# Tuning a nanobody against a DUF2835 family protein

The target is a DUF2835 family protein from Alteromonadaceae: MKTYTFTLNMPYAECQDLYAEQIRFVIVRAHTGEKLQLPKENLKRFLLPNGLVGHFELKVNAQNKIISLQKLHIL

The starting binder is a nanobody: EVQLVESGGGLVQPGRSLTLSCAASGFTFRAYRMGWYRQAPGKQRELVAAISPFMETIADSVKGRFTISRDNAKNSIYLQMNSLRPEDTALYYCAATDPRDPSLRYWGQGTQVTVSS

Here is the predicted structure of the unmutated complex.
């Protein structure tokens, strides 16, 4: 099991690709530098009127299948 | 004034590669979402790939073959197109989207990519 973290701070205007029908995946960059390819639907549920903002934790299995994606509580 | 100038299009055989470039001016480049769109004859313009400060996107039809990149020092984005197919034939446009207002989108004039034997 691998764990990655990443940060998004996207105003709502930048989130338009999450609604484009020809896009199923998005790429974000982990804090450790890796590019992470995610189904866009996994991020859409965190979208709010003020955009897509937060610190996220991604857990994947040994086959790089997503186990969980969670928004982290900021201390 | 916002300007977007595409280059790198051409006629290539199937399976070959091309790199498109888009040079931008007239706005704060590093803050904008930049993208590549294409329009084939008789079809609607479609998103190919986009890049913003936090996220890259790529259309399903070109995933694994095309890669978008950004060089903030040169105010430019690139589209690396590998394993080209005849269905990739289109006029390719660079676009810039104002991060504060998604209805404000600027377009280049386009560069033609033709994939044919």
């Amino acid at each position: 099991m691998k764990t990655y973290t990443f940060t998004l701070n996207m105003p709502y205007a930048e989130c338009q690709d999450l609604y484009a029908e020809q896009i199923r995946f998005v790429i974000v960059r982990a804090h450790t530098g890796e590019k992470l390819q995610l189904p866009k639907e996994n991020l859409k549920r965190f979208l709010l009127p003020n955009g897509l903002v937060g610190h996220f934790e991604l857990k994947v299995n040994a086959q790089n299948k997503i186990i969980s994606l969670q928004k982290l509580h900021i201390l | 004034e916002v300007q977007l100038v595409e280059s790198g299009g051409g006629l290539v055989q199937p399976g070959r590669s091309l790199t498109l470039s888009c040079a931008a001016s007239g706005f704060t480049f590093r803050a904008y979402r930049m993208g590549w769109y294409r329009q084939a004859p008789g079809k609607q313009r479609e998103l190919v790939a986009a890049i913003s400060p936090f996220m890259e996107t790529i259309a399903d039809s070109v995933k694994g073959r095309f890669t978008i990149s950004r060089d903030n020092a040169k105010n430019s984005i690139y589209l690396q197109m590998n394993s080209l197919r005849p269905e990739d034939t289109a006029l390719y446009y660079c676009a810039a989207t104002d991060p504060r207002d998604p209805s404000l989108r600027y377009w280049g004039q386009g560069t033609q990519v033709t994939v044919s034997s």

The site takes in a target strand around L8 to M10, a helical stretch carrying the acidic E14 and D17, a loop around Q22 to R24, and a largely hydrophobic strand from F25 to V28, with the basic R29 and K35 nearby. The nanobody meets it mainly through CDR2, the second of its three binding loops.

All structures and outcomes here come from computation, and none has been measured at the bench. Numbering runs sequentially along each chain and follows no antibody scheme. Residues belong to the binder unless marked as the target's. Each variant is made from, and compared with, the working design, meaning the best one so far.

## CDR2 and CDR1 at the strands and helix

The first variant combines F54L and T57S in CDR2. F54 lies against target L8, N9 and M10, while T57 hydrogen-bonds to target D17 and rests on that residue, I23 and V26. The pair ranks lower and is dropped. L54 no longer reaches target M10, and S57 keeps the hydrogen bond but loses target V26. Smaller side chains probably cover this hydrophobic surface less well, though either substitution could be responsible.

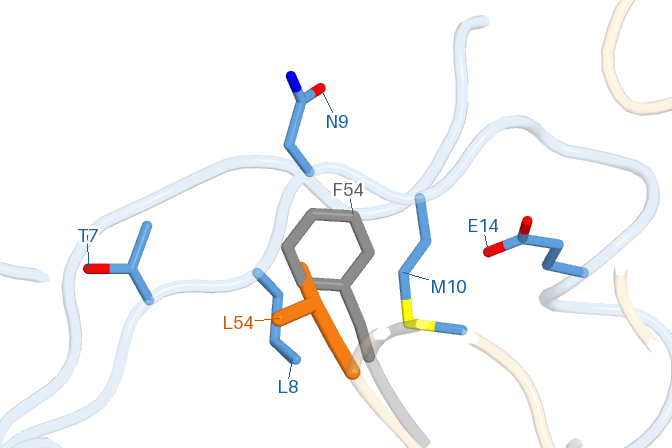
F54L beside target L8, N9 and M10, with the old side chain in gray, the new one in orange and target residues in blue. Only one of the repeated predictions is pictured each time, with dashes for its possible hydrogen bonds; some don't hold up in repeat predictions, and the text doesn't count them.

Next, R33Y replaces the CDR1 arginine that forms a salt bridge with target D17. By the model, this variant is less likely to bind, so R33 stays. The tyrosine touches target E14 and hydrogen-bonds to target D17, while T57 loses its hold on that aspartate. A neutral ring seems a poor exchange for a positive charge beside an acidic helix.

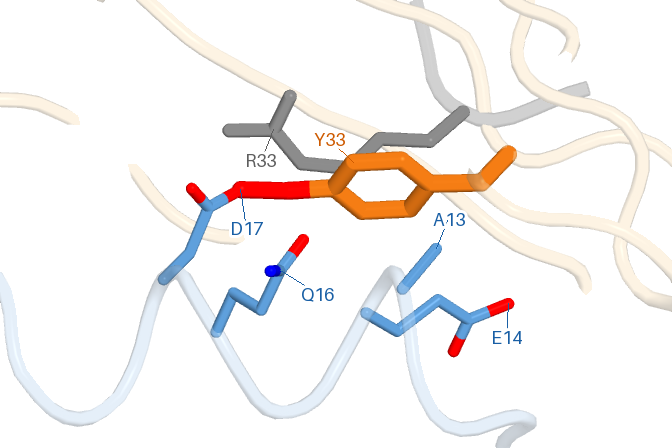
R33Y with target A13, E14, Q16 and D17.

I58V shortens a CDR2 residue that only grazes target I23. The ranking is about the same, and the substitution is not kept. Valine grazes the same residue, suggesting that the missing carbon contributes little.

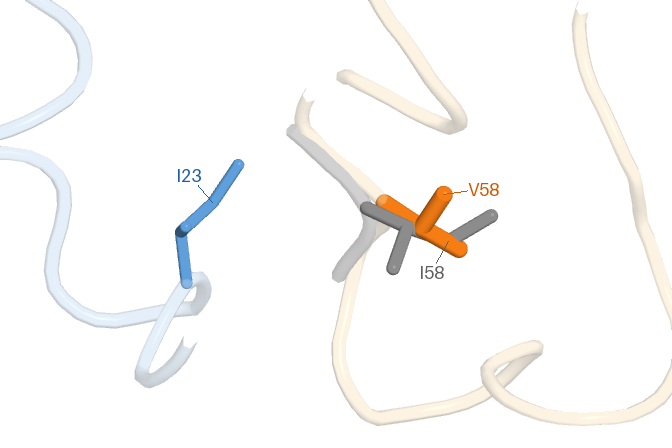
I58V next to target I23.

E56R reverses a charge in CDR2. E56 lies against target I27, shares a backbone hydrogen bond with it and forms a salt bridge with target K35. The variant ranks lower and is set aside. The backbone bond survives, but the arginine sits near target R29 and K35, so repulsion probably replaces attraction. K63 also loses contact with target F25.

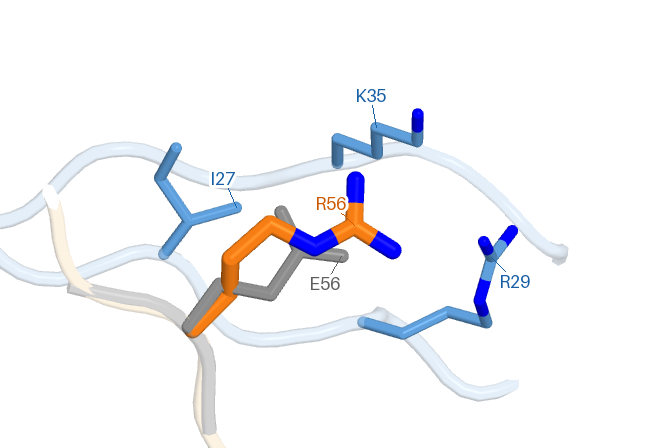
E56R among target I27, R29 and K35.

R33K comes together with T97V. R33 pairs with target D17, whereas T97 in CDR3 has no lasting contact with the target. The model finds binding about as likely as before, and the working design stands. K33 keeps the salt bridge and adds a hydrogen bond to the backbone of target E14, while V97 stays out of the interface. Read alongside R33Y, this suggests that positive charge matters more than arginine's particular shape.

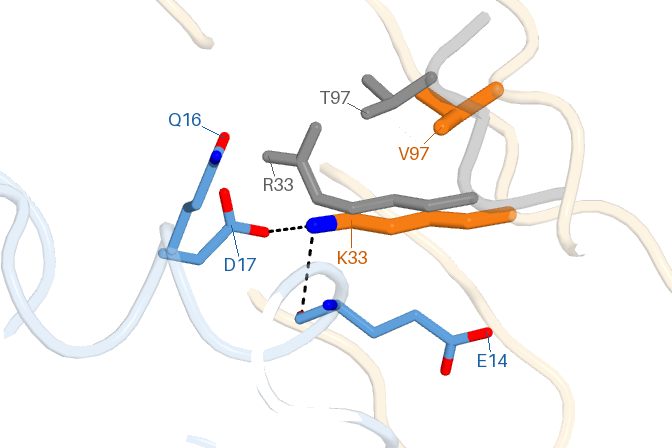
R33K and T97V, with target E14, Q16 and D17.

F54Y adds a hydroxyl to the ring lying on target L8, N9 and M10, and R105D reverses a CDR3 charge with no regular target partner. The ranking hardly moves, and neither is adopted. Y54 retains the phenylalanine's contacts, which fits a preference for an aromatic ring here. T57 loses its contact and hydrogen bond with target D17 at no evident net cost.

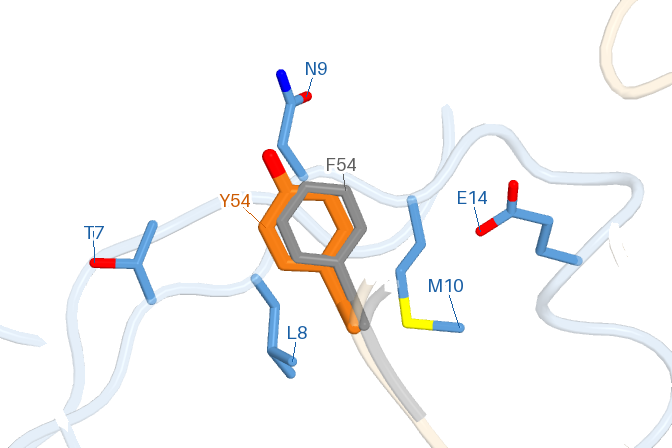
F54Y against target L8, N9 and M10.

## CDR2 and CDR3 around the helix

T57V is paired with P102A in CDR3. T57 sits among target D17, I23 and V26, hydrogen-bonding to the aspartate, and P102 rests on target A13. This variant ranks higher and becomes the working design. Both new residues keep the same neighbors, although valine cannot make the side-chain hydrogen bond. Valine is about the size of threonine, with a methyl in place of the hydroxyl, and may better suit this partly hydrophobic spot. Alanine may also relax CDR3, and the two effects cannot be separated here.

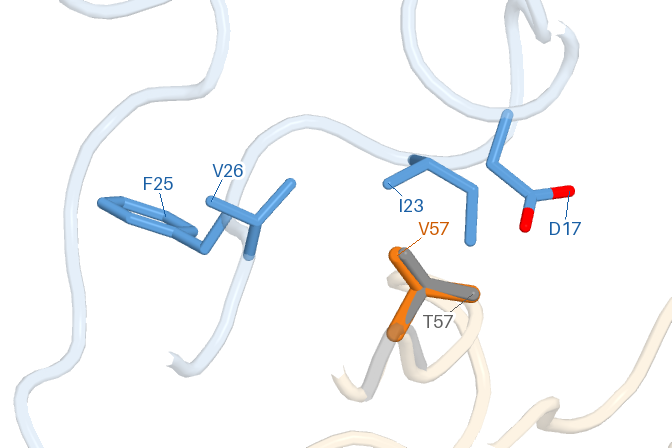
T57V among target D17, I23, F25 and V26.

V57Y and P99L follow, changing the valine that touches target D17, I23 and V26 and a CDR3 proline that touches target E14. The model rates the result far less likely to bind, and it is discarded. The binder cannot be placed reliably on the target, so there are no new contacts to interpret. Tyrosine may be too bulky for position 57, but a contribution from L99 cannot be excluded.

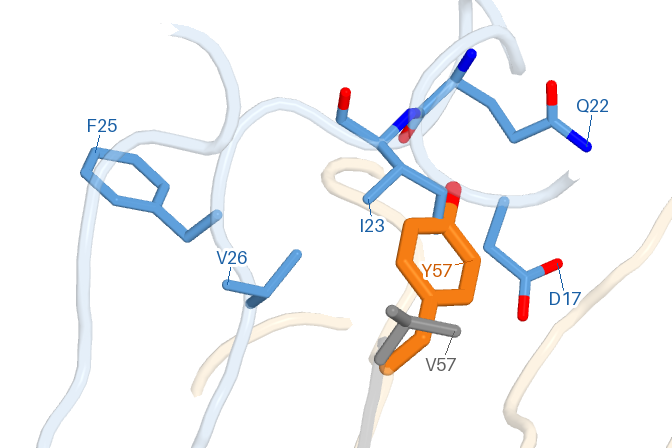
V57Y, overlaid on the earlier design's pose, near target D17, I23 and V26.

P99R, on its own, replaces that same proline beside target E14. It ranks higher and is carried forward. R99 forms a salt bridge and a backbone hydrogen bond with target E14, lies against target P11 and hydrogen-bonds to the backbone of target N9. S52 also gains a hydrogen bond to target E14. The likely benefit is twofold: arginine complements the acidic helix, and it has the backbone NH that proline lacks.

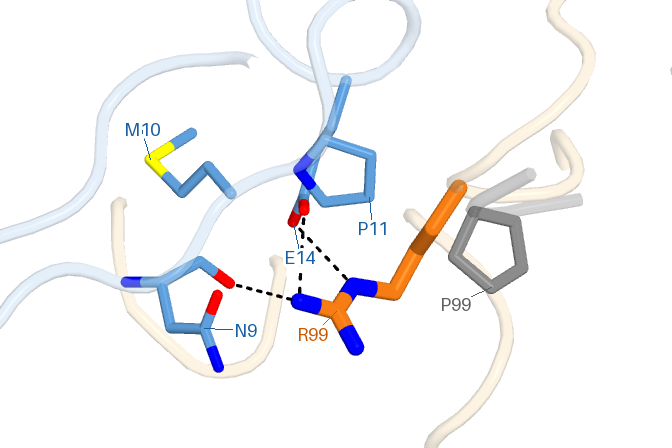
P99R with target N9, M10, P11 and E14.

R33T and R99Y exchange the arginines paired with target D17 and E14, respectively, for neutral residues. The variant ranks far lower, and both arginines stay. T33 only brushes the helix, while Y99 still lies on target P11 and E14 but makes none of the arginine's polar bonds. Leaving both acidic residues without their charged partners is a plausible cause.

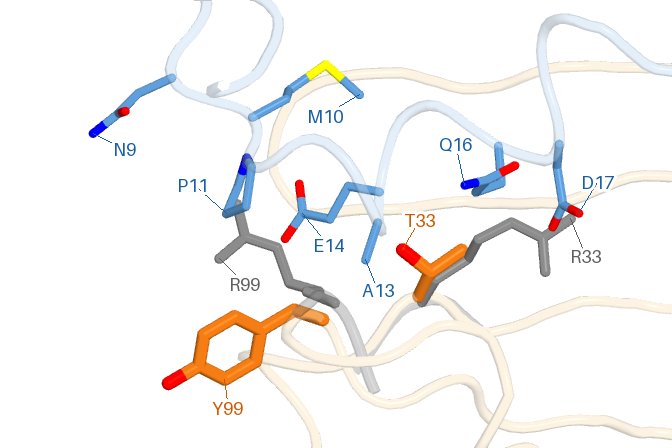
R33T and R99Y, with target N9, P11, E14 and D17.

R99P and A102P restore the original CDR3 prolines. R99 engages target N9, P11 and E14, while A102 now only skims target A13 and Q16. Binding becomes less likely, by the model, and the working design is unchanged. P102 settles against target A13, but P99 makes only faint contact, and R100 loses target P11. This agrees with the gain from P99R alone, though A102P may also play a part.

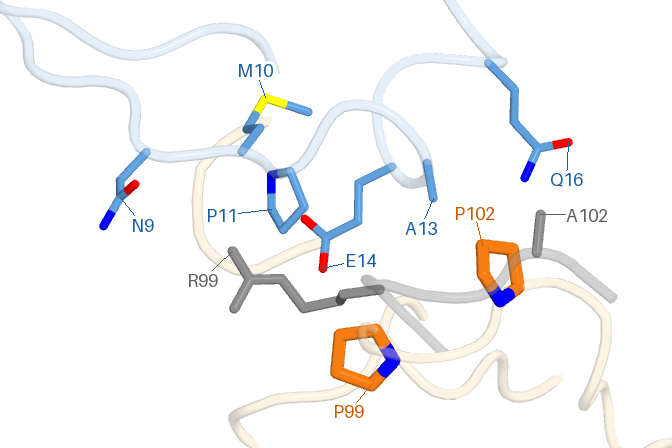
R99P and A102P near target N9, P11, A13 and E14.

Another variant joins S52R to V57Y. S52 hydrogen-bonds to target E14, and V57 sits against target D17, I23 and V26. This combination ranks far lower and is not kept. R52 forms a salt bridge with target D17 and Y57 keeps the valine's neighbors, but R99 loses its hydrogen bonds to the target backbone at N9 and E14. Two larger side chains may crowd the interface enough to outweigh a new charge pair.

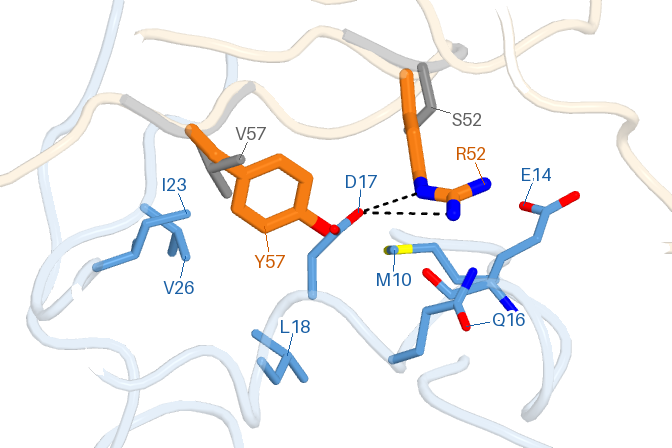
S52R and V57Y among target E14, D17, I23 and V26.

## Around target P11 and E14

P53A and R100Y alter a CDR2 proline that lightly touches target E14 and a CDR3 arginine resting on target P11. The variant ranks about level with the working design, which stays. A53 has no persistent contact, Y100 still rests on target P11, and S52 loses its hydrogen bond to target E14. Position 100 appears to offer a surface that need not be charged.

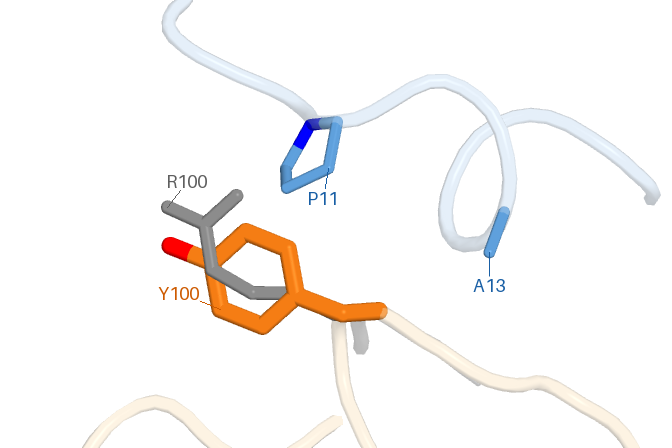
R100Y beside target P11 and A13.

S52G is then tried with P53A. Both original residues meet target E14, the serine through a hydrogen bond and the proline only marginally. Predicted binding is essentially unchanged, and the pair is not adopted. G52 and A53 merely brush the glutamate, so the serine's hydrogen bond looks dispensable.

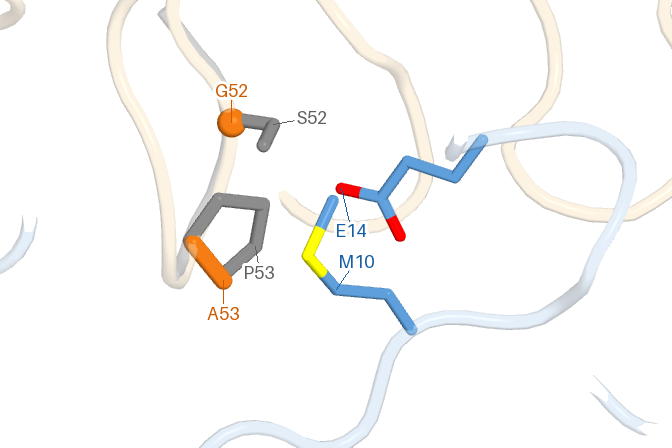
S52G and P53A, with target M10 and E14.

S52G appears again, now with D98N. S52 bonds to target E14, while D98 in CDR3 makes no consistent target contact. The model finds this variant more likely to bind, and both substitutions enter the working design. G52 scarcely meets the glutamate, N98 remains without a partner, and M55 gains contact with target V28. These contacts do not clearly explain the gain. Removing a negative charge from a loop facing the acidic helix may help, but D98N is never tested alone.

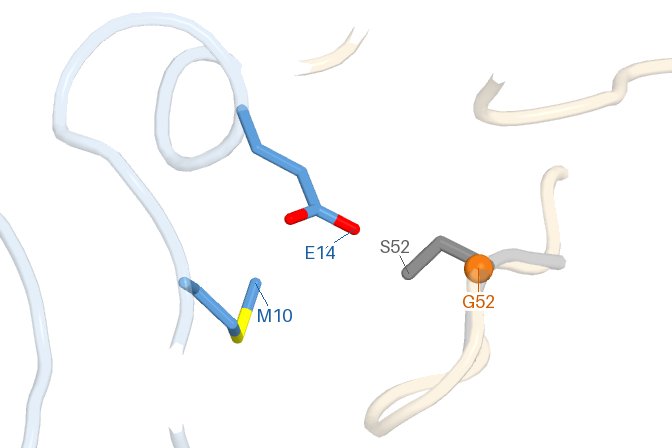
S52G near target M10 and E14.

## The hydrophobic patch and the neighboring loop

M55L is combined with R99Q. M55 spans target M10, V26 and V28, and R99 engages target N9, P11 and E14. The variant ranks lower, so both are left behind. L55 gains a backbone hydrogen bond to target E14 but loses target V28. Q99 still hydrogen-bonds to target E14, without the salt bridge or the bond to target N9. Leucine's shorter reach, glutamine's lack of charge, or both could account for the drop.

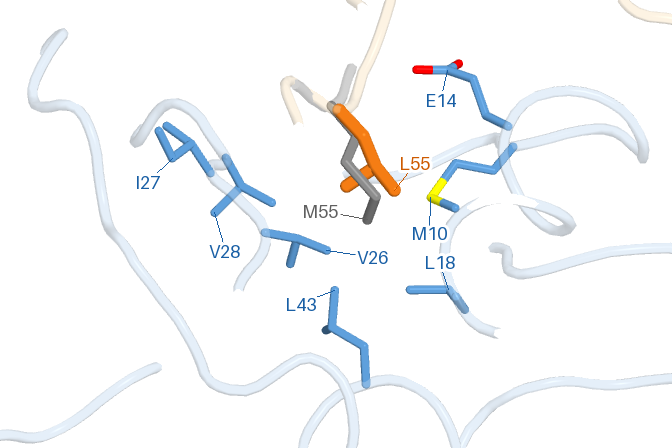
M55L among target M10, E14, V26 and V28.

P53Y and A59V enlarge two CDR2 residues that make only glancing contact, P53 with target E14 and A59 with target Q22 and I23. There is no clear change in rank, and neither is retained. Y53 stays peripheral, V59 sits more closely against the target loop, and K63 gains a hydrogen bond to target Q37. Framework residue L47 loses target I23, however, so gains and losses may cancel.

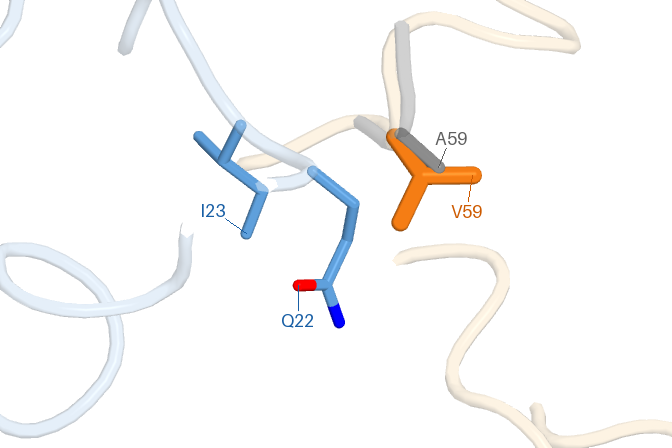
A59V beside target Q22 and I23.

## The whole interface

The best design overall carries S52G, T57V, D98N, P99R and P102A. It ranks far higher than the start, and its interface is predicted with confidence.

Its sequence is: EVQLVESGGGLVQPGRSLTLSCAASGFTFRAYRMGWYRQAPGKQRELVAAIGPFMEVIADSVKGRFTISRDNAKNSIYLQMNSLRPEDTALYYCAATNRRDASLRYWGQGTQVTVSS

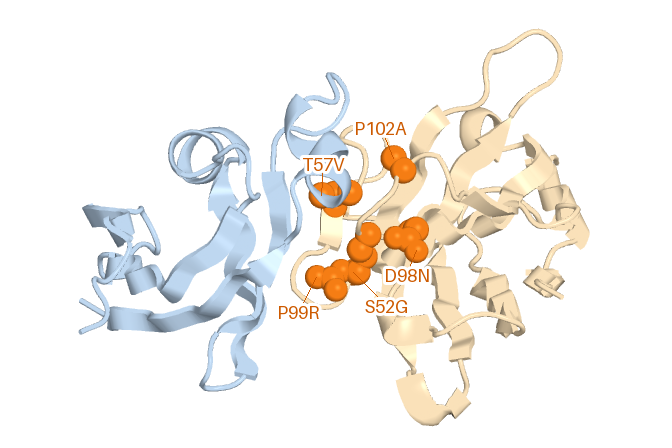
The final complex, with the target in pale blue, the binder in pale orange and the side chains that differ from the start as orange spheres.

The predictions favor a binder that matches the target's charges locally. That means arginine or lysine at 33 for target D17, arginine at 99 for target E14, and glutamate at 56 for target K35. Position 56 also pairs its backbone with target I27. In the framework, D60 holds target Q22 and R24 and K63 rests on target F25, although no substitution tests either.

On the hydrophobic surface, the predictions favor an aromatic ring at 54 along target L8 to M10, methionine at 55 across target M10, V26 and V28, and a compact valine at 57 against target I23 and V26. These preferences are less certain because they come from paired substitutions, as does the support for G52, N98 and A102. Positions 53, 58, 59 and 100 appear tolerant of the changes tried.

The predictions argue against neutral residues at 33 and 99, a positive charge at 56 and, with the same caution about pairs, bulky side chains at 52 and 57.